Interviewer: Which surface of the target does the binder cover?

Designer: It covers the N-terminal strand, the neighbouring helices and a little of a later loop and strand. The target is a type II toxin-antitoxin system RelE/ParE family toxin from Methanomicrobiaceae. All structures and outcomes here are computed, not measured.

Interviewer: The target sequence is: MTYSLLATKRFRKELSLLDDATKKRVKEALAGLIEDPFTSRPNVDIKQLKNMTPKKYRLRVGDYRIFFYIGNNEIKLLKIADRKTAYKR

The starting nanobody, numbered sequentially along its chain, is: QVQLQESGGGLVQPGGSLRLSCAASGSILSFLQMGWYRQAPGKQRELVAAITIRGSTNYADSVKGRFTISRDNAKNTVYLQMNSLKPEDTAVYYCTAESRSNLRQYWGQGTQVTVSS

A model of the two together, with the target as the first chain:
């Protein structure tokens, strides 16, 4: 089962600010994510965030975290944060 | 920029077939996913079918076994083969694509499919 990706304006801006090597890694991880957004596996490192409504997830790509949630047949990409700031307000 | 152009819509009798095409044009044409949505009068837009860059497909339950999505990488074109059409399939069909480079989702103008006697 595959899902449509919907990226917010914030997410697209944050992606555009990454260096080329990191962009490539993020895009490769996203290609894997759309194949199965639920199963954490090599190169698609997924974790559900606790105590969130709606349920939210993060995809780890090197020093960065991609936050997303899953709707009806859609993965909504919310933001990209580096490890140091990923869980801060 | 990416532009999507649908074709192949029209009027068809129940039980008939249509093949929709959507050609992408513009700068770099690399897409994580291409697909089709539809919207009937008074209804919300719904996913019909999608195909990923790796070739994986997804279909709405209402069209499984009747519709087939495919893509031609050389032509940057996605197709929707629609068989055994029903009046309930009547809608405007929209092509969509998500650019691999900037993750923007692009939409076509839509093509009307009408299934009626």
């Amino acid at each position: 089962m595959t899902y449509s990706l919907l990226a917010t304006k914030r997410f697209r801006k944050e992606l555009s600010l990454l260096d080329d090597a990191t962009k490539k890694r993020v895009k490769e991880a996203l290609a894997g994510l759309i194949e199965d957004p639920f199963t954490s596996r090599p190169n698609v490192d997924i974790k559900q965030l606790k105590n969130m409504t709606p349920k939210k997830y993060r995809l780890r790509v090197g020093d960065y975290r991609i936050f997303f949630y899953i709707g009806n047949n859609e993965i909504k990409l919310l933001k990209i944060a580096d490890r140091k700031t990923a869980y801060k307000r | 920029q990416v532009q999507l152009q649908e074709s192949g819509g029209g009027l068809v009798q129940p039980g008939g077939s249509l093949r929709l095409s959507c050609a992408a044009s513009g700068s770099i044409l690399s897409f994580l996913q291409m697909g089709w949505y539809r919207q009937a009068p008074g209804k919300q837009r719904e996913l019909v079918a999608a195909i990923t860059i790796r070739g994986s497909t997804n279909y709405a339950d209402s069209v499984k076994g009747r519709f087939t999505i495919s893509r031609d990488n050389a032509k940057n074109t996605v197709y929707l083969q629609m068989n055994s059409l029903k009046p309930e399939d009547t809608a405007v069909y929209y092509c969509t694509a998500e650019s691999r480079s900037n993750l923007r989702q692009y939409w076509g103008q839509g093509t009307q499919v009408t299934v009626s006697s």

The first design combines Ser56Tyr in CDR2 with Ser101Tyr in CDR3. What happens?

Designer: The starting nanobody has no reliable placement on the target, so neither serine has contacts to describe. Predicted affinity decreases relative to the parent, meaning the best design so far. The variant's placement is also uncertain, leaving the result unexplained.

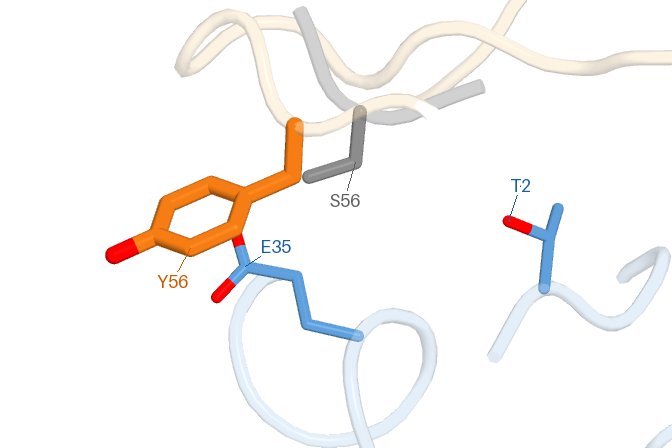
Ser56Tyr beside target Thr2 and Glu35, with the old side chain gray, the new one orange and target residues blue. Only one of the repeated predictions is pictured each time, with dashes for its possible hydrogen bonds; the discussion ignores those that don't recur across predictions.

Interviewer: What about Leu103Val with Arg104Tyr, both in CDR3?

Designer: Their original contacts are likewise unknown. Predicted affinity decreases here too, and no trustworthy pose emerges to show why.

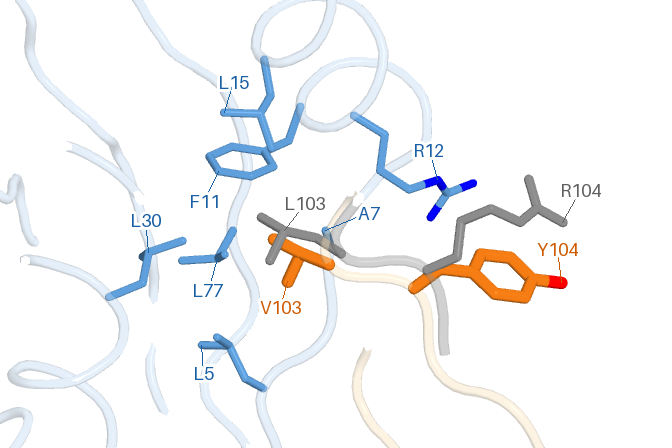
Leu103Val and Arg104Tyr near target Ala7, Phe11, Arg12 and Leu15.

Interviewer: And Glu98Met with Leu103Asp?

Designer: Again, these CDR3 residues have no established partners. The pair decreases predicted affinity. With the pose still unresolved, I cannot assign a cause, and the starting sequence remains the parent.

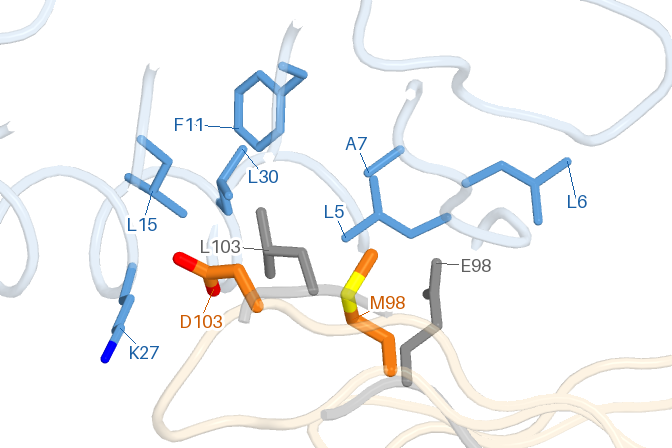
Glu98Met and Leu103Asp with target Leu5, Phe11, Leu15 and Leu30.

Interviewer: What does Thr52Ser do?

Designer: It removes a methyl group from a CDR2 residue whose contacts are uncertain. Predicted affinity increases, making this the new parent. The nanobody now settles into a defined position, with Ser52 against target Thr2 and hydrogen bonded to target Glu35. The smaller side chain may position its hydroxyl more easily.

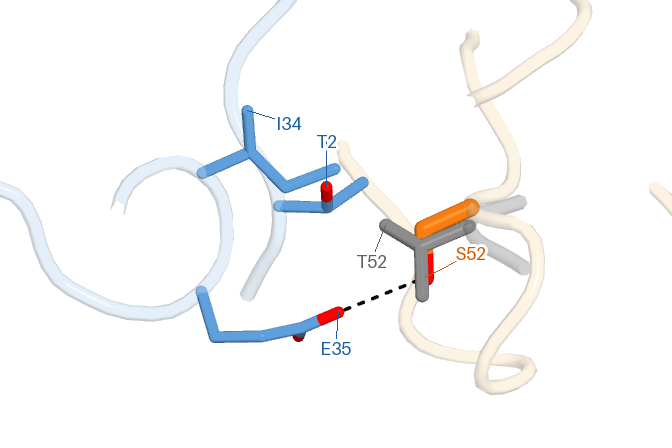
Thr52Ser beside target Thr2, Ile34 and Glu35.

Interviewer: How does Leu103Trp compare with that parent?

Designer: Leu103 rests on a hydrophobic patch formed by target Ala7, Phe11, Leu15 and Leu30. With tryptophan, predicted affinity decreases. The pose becomes unreliable, perhaps because the large, rigid ring cannot fit where leucine does.

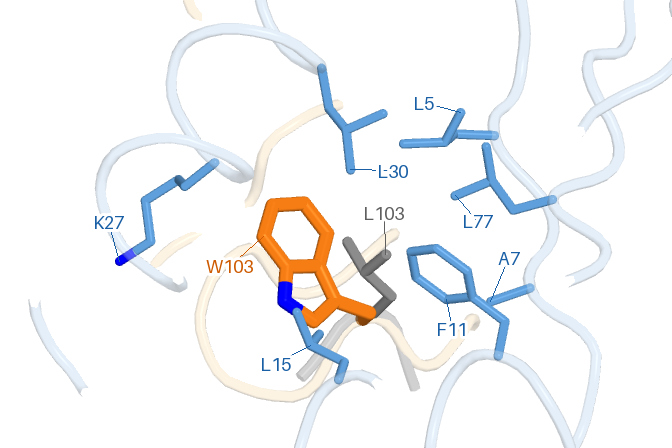
Leu103Trp among target Ala7, Phe11, Leu15 and Leu30.

Interviewer: And Ile28Leu, in CDR1?

Designer: Ile28 makes no consistent contact with the target. Predicted affinity decreases sharply, and the defined pose is lost. Contacts do not explain this, though isoleucine might support the shape of the loop.

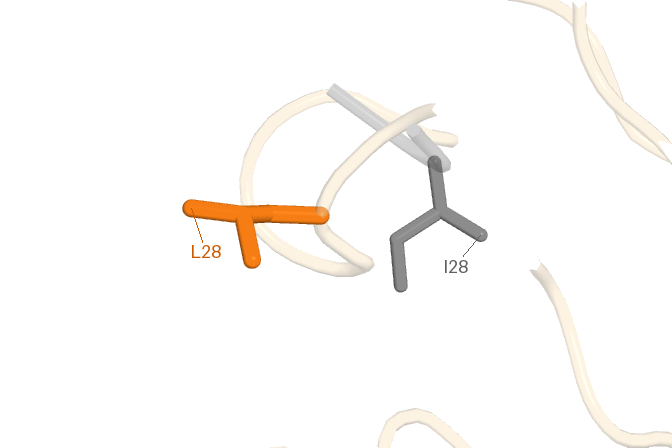
Ile28Leu, with no target residue near enough to draw.

Interviewer: What happens with Arg54Phe and Ser56Gln?

Designer: In CDR2, Arg54 lies against target Ala31 and Glu35, while Ser56 touches target Thr2 and hydrogen bonds to Glu35. There is a large decrease in predicted affinity, and no dependable pose. Removing a positive charge and a short hydrogen bond donor near the glutamate could both hurt, but their effects cannot be separated.

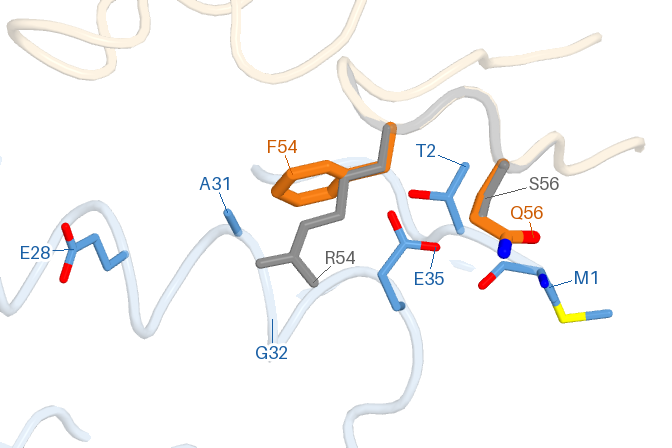
Arg54Phe and Ser56Gln laid onto the earlier design's pose, near target Thr2, Ala31 and Glu35.

Interviewer: How about Ser56Leu with Arg100Gly?

Designer: Ser56 has the contacts just described, and Arg100 in CDR3 only grazes target Lys27. Predicted affinity is essentially unchanged, so the parent stays. Leu56 lies against target Thr2 and Glu35, while Gly100 hardly reaches Lys27. Binder Arg54 gains a salt bridge to Glu35, but Ser52 loses both its contacts and binder Tyr37 loses a hydrogen bond to target Glu74. The gains and losses may cancel.

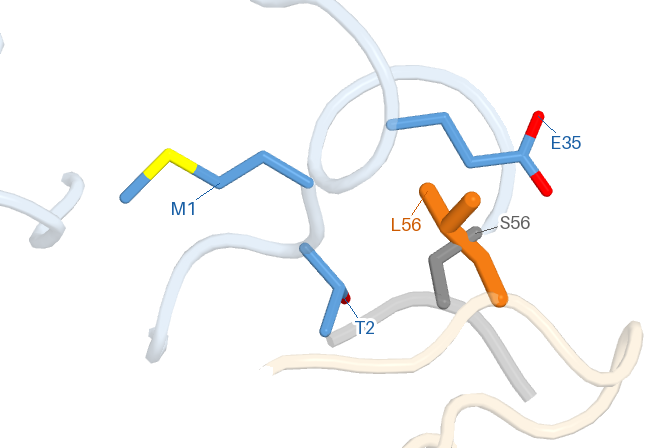
Ser56Leu beside target Met1, Thr2 and Glu35.

Interviewer: And Ser56Gly with Arg100Asp?

Designer: The same contacts are at stake: serine with target Thr2 and Glu35, arginine faintly with Lys27. Predicted affinity increases, and both swaps carry forward. Gly56 just brushes target Met1, Thr2 and Glu35, while Asp100 sits against Lys27. Binder Ser52 trades target Thr2 for Ile34, and Arg54 hydrogen bonds to the backbone of target Glu28, although binder Tyr37 loses its bonds to target Ser4 and Glu74. An acid plausibly suits the lysine, and glycine may give CDR2 room, but neither swap can take sole credit.

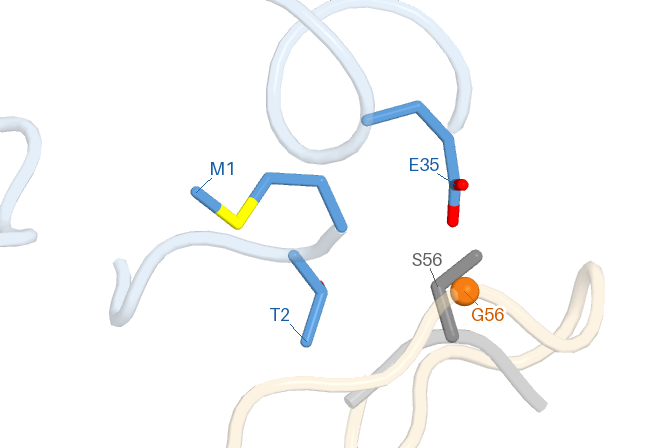
Ser56Gly near target Met1, Thr2 and Glu35.

Interviewer: What does Asp100Trp do?

Designer: It replaces the acid lying against target Lys27, and predicted affinity decreases. Trp100 touches both Lys27 and target Ala31, and new hydrogen bonds appear elsewhere. However, binder Gln33 loses its bond to target Thr2, and Leu103 loses target Leu30. The added surface probably fails to repay the lost charge pairing and those shifts.

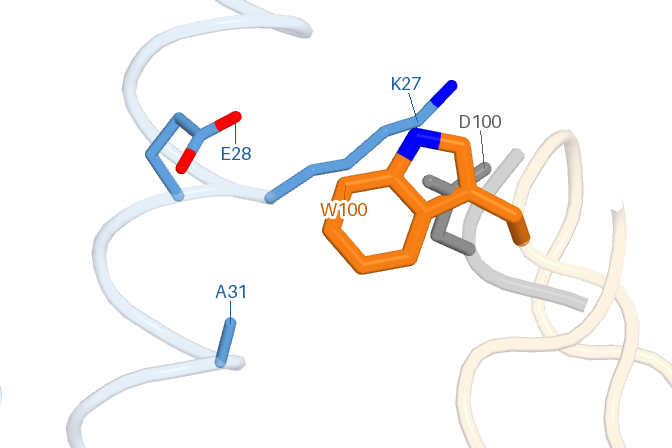
Asp100Trp with target Lys27, Glu28 and Ala31.

Interviewer: And Gly56Arg?

Designer: Gly56 only skims target Met1, Thr2 and Glu35. The swap decreases predicted affinity. Arg56 forms a salt bridge with Glu35, but binder Ser52 loses its hold on target Ile34 and Glu35, and Arg54 loses its bond to the target backbone. A long side chain may displace its neighbours. That is only a partial explanation, since the Leu56 design also disturbs Ser52 at no net cost.

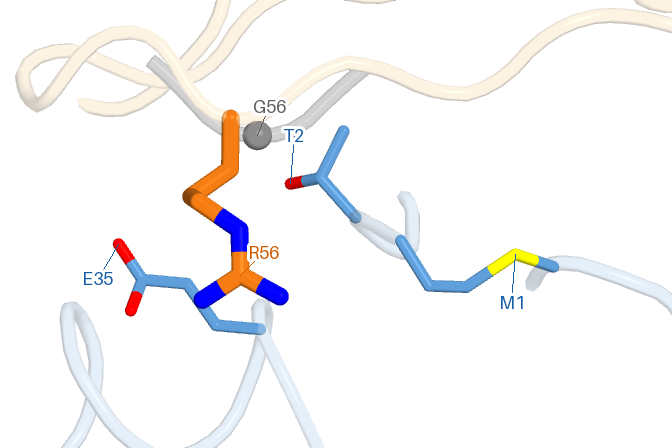
Gly56Arg beside target Met1, Thr2 and Glu35.

Interviewer: What about Leu32Ile with Glu98Ile?

Designer: Leu32 in CDR1 touches target Ala31, and Glu98 touches target Leu5. Predicted affinity increases greatly, and this becomes the parent. Ile32 reaches target Leu5, Leu30, Ala31 and Ile34, while Ile98 keeps the Leu5 contact. Binder Gln33 gains a hydrogen bond to that leucine's backbone, and Ser52 regains target Thr2. A closer fit and the removal of a charge from a hydrophobic surface probably help, though each swap's share is unknown.

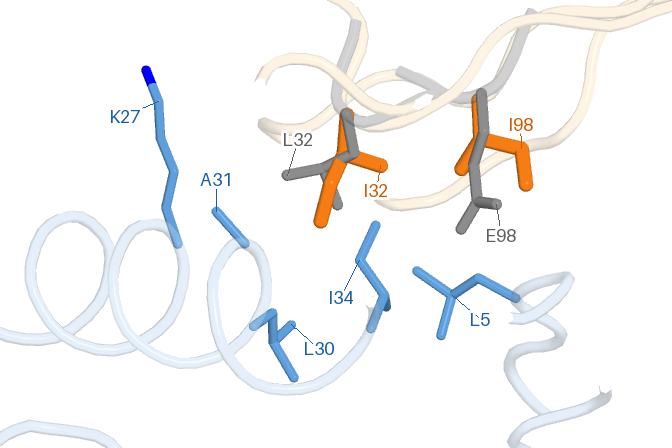
Leu32Ile and Glu98Ile among target Leu5, Leu30, Ala31 and Ile34.

Interviewer: How do Arg54Ile and Leu103Ile fare?

Designer: Arg54 now contacts target Ala31, and Leu103 spans target Ala7, Phe11, Arg12, Leu15 and Leu30. Predicted affinity decreases steeply. Ile54 meets target Glu35 instead, with no charge to complement it. Ile103 touches target Leu5, Phe11 and Leu30 but misses the rest of the patch, perhaps because it branches closer to the backbone. Either swap could be responsible.

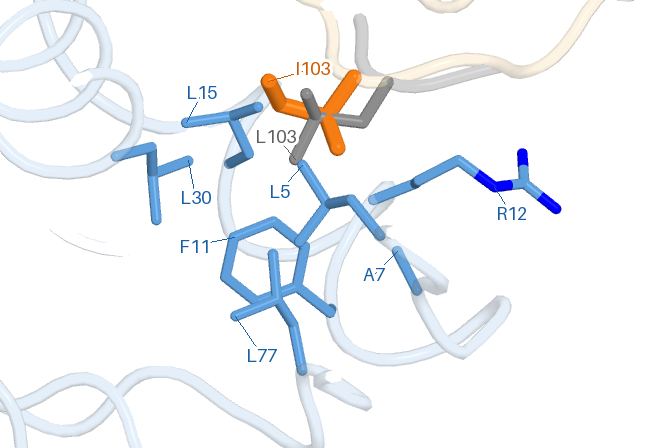
Leu103Ile with target Leu5, Ala7, Phe11, Arg12, Leu15 and Leu30.

Interviewer: And Gln33Val with Thr57Arg?

Designer: Gln33 in CDR1 hydrogen bonds to target Thr2 and the backbone of Tyr3 and Leu5. Thr57 in CDR2 pairs backbone to backbone with Thr2. The result is a large decrease in predicted affinity. Arg57 retains a backbone bond, whereas Val33 scarcely reaches the strand and has no polar group to offer. Losing glutamine's bonds seems the likelier cause, though this design does not isolate it.

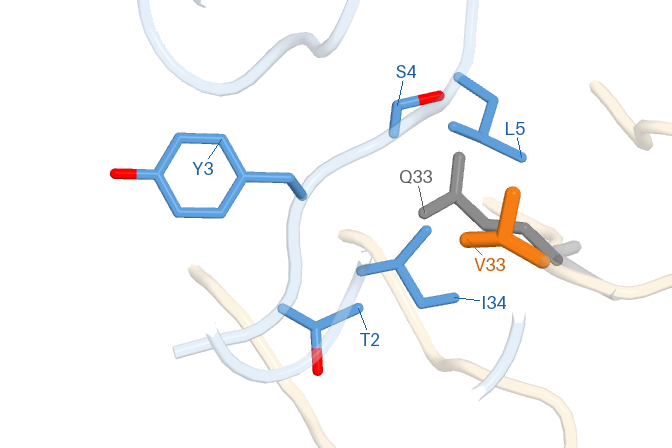
Gln33Val beside target Thr2, Tyr3, Ser4 and Leu5.

Interviewer: What happens with Ile53Pro and Asp100Tyr?

Designer: Ile53 in CDR2 lightly touches target Ala31, and in this parent Asp100 forms a salt bridge with target Lys27. Predicted affinity decreases. Pro53 has no lasting contact, and Tyr100 lies against Lys27 without the bridge. Binder Ile32, Arg54 and Leu103 also lose some packing. As with tryptophan, the missing charge may matter, but proline could also distort CDR2.

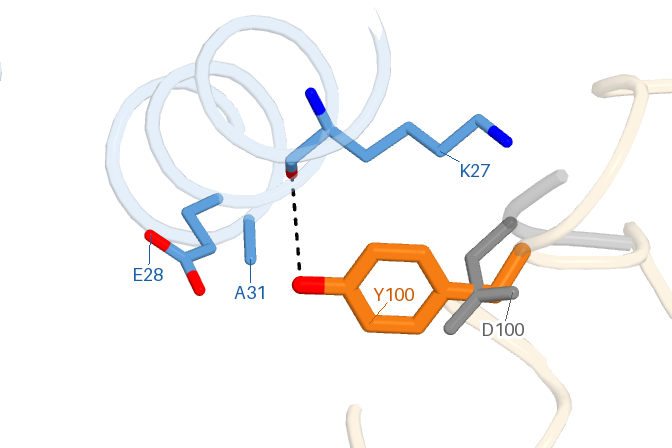
Asp100Tyr near target Lys27, Glu28 and Ala31.

Interviewer: How about Ser101Glu?

Designer: Ser101 makes only glancing contact with target Leu15. Predicted affinity stays about level, and the swap is not kept. Glu101 forms a salt bridge with target Lys27, which may add little because binder Asp100 already pairs with that lysine.

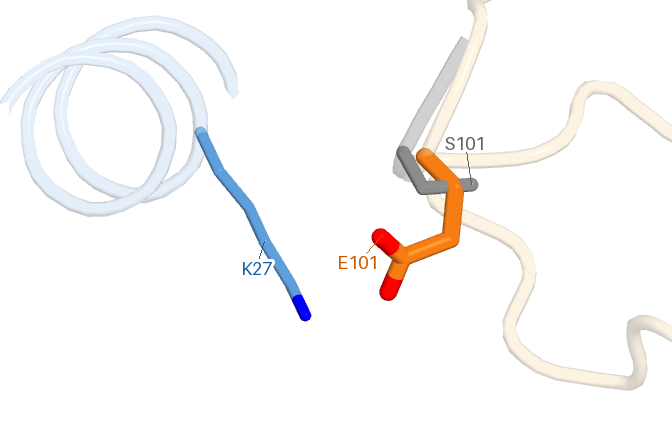
Ser101Glu beside target Lys27.

Interviewer: And Asn58Leu, in CDR2?

Designer: Asn58 touches target Thr2 and hydrogen bonds to its backbone. Predicted affinity increases, so the swap is kept. Leu58 gives up that bond but lies across target Thr2, Ser4 and Asn73. The broader packing apparently outweighs the loss, as even polar residues offer carbon surfaces to rest against.

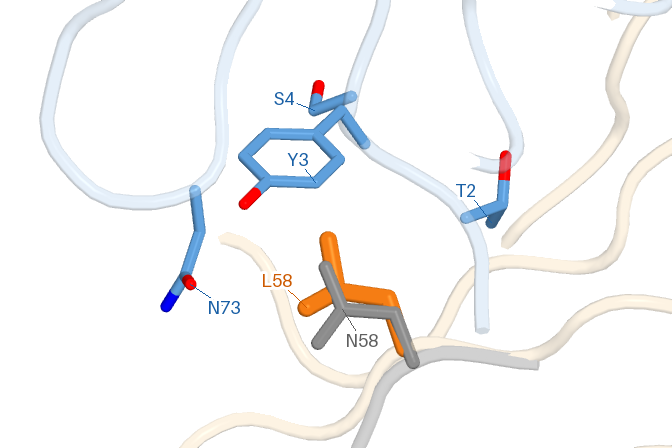
Asn58Leu among target Thr2, Tyr3, Ser4 and Asn73.

Interviewer: Which design is best overall?

Designer: That last one, whose sequence is: QVQLQESGGGLVQPGGSLRLSCAASGSILSFIQMGWYRQAPGKQRELVAAISIRGGTLYADSVKGRFTISRDNAKNTVYLQMNSLKPEDTAVYYCTAISDSNLRQYWGQGTQVTVSS

It carries Leu32Ile, Thr52Ser, Ser56Gly, Asn58Leu, Glu98Ile and Arg100Asp. Its predicted affinity is far higher than the starting nanobody's, and its interface is modelled with confidence.

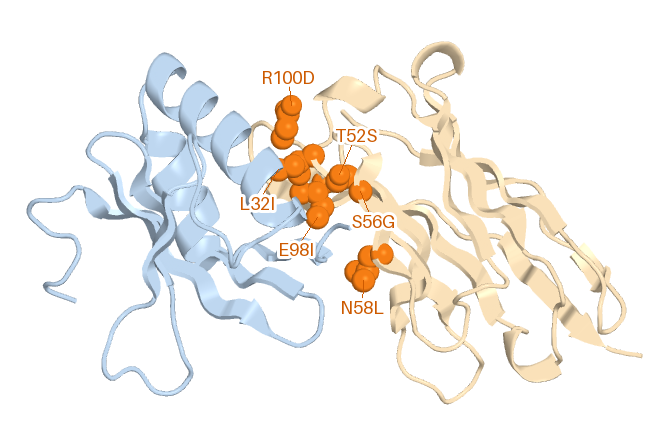
The whole final complex, with the target pale blue, the binder pale orange and side chains that differ from the start as orange spheres.

Interviewer: So what does this target want from a binder?

Designer: The predictions favor aliphatic side chains of the right shape. Isoleucines at binder positions 32 and 98 together cover target Leu5, Leu30, Ala31 and Ile34. Leucine at 103 fits the patch around target Phe11 and Leu15, and leucine at 58 covers target Thr2, Ser4 and Asn73.

Around that packing, they favor specific polar partners. Binder Gln33 and the backbone of Thr57 hydrogen bond along the target's N-terminal stretch. Serine at 52 bonds to target Glu35, with glycine at 56 probably leaving it room. Arginine at 54 reaches the backbone of target Glu28, and aspartate at 100 pairs with target Lys27.

They argue against aromatics at binder position 100, arginine at 56 and leucine at 28. Every design that replaces Gln33, Arg54 or Leu103 also has lower predicted affinity, though most of those include a second swap. Extra salt bridges bring no predicted gain here when they disturb neighbouring contacts or reach for a charge that already has a partner.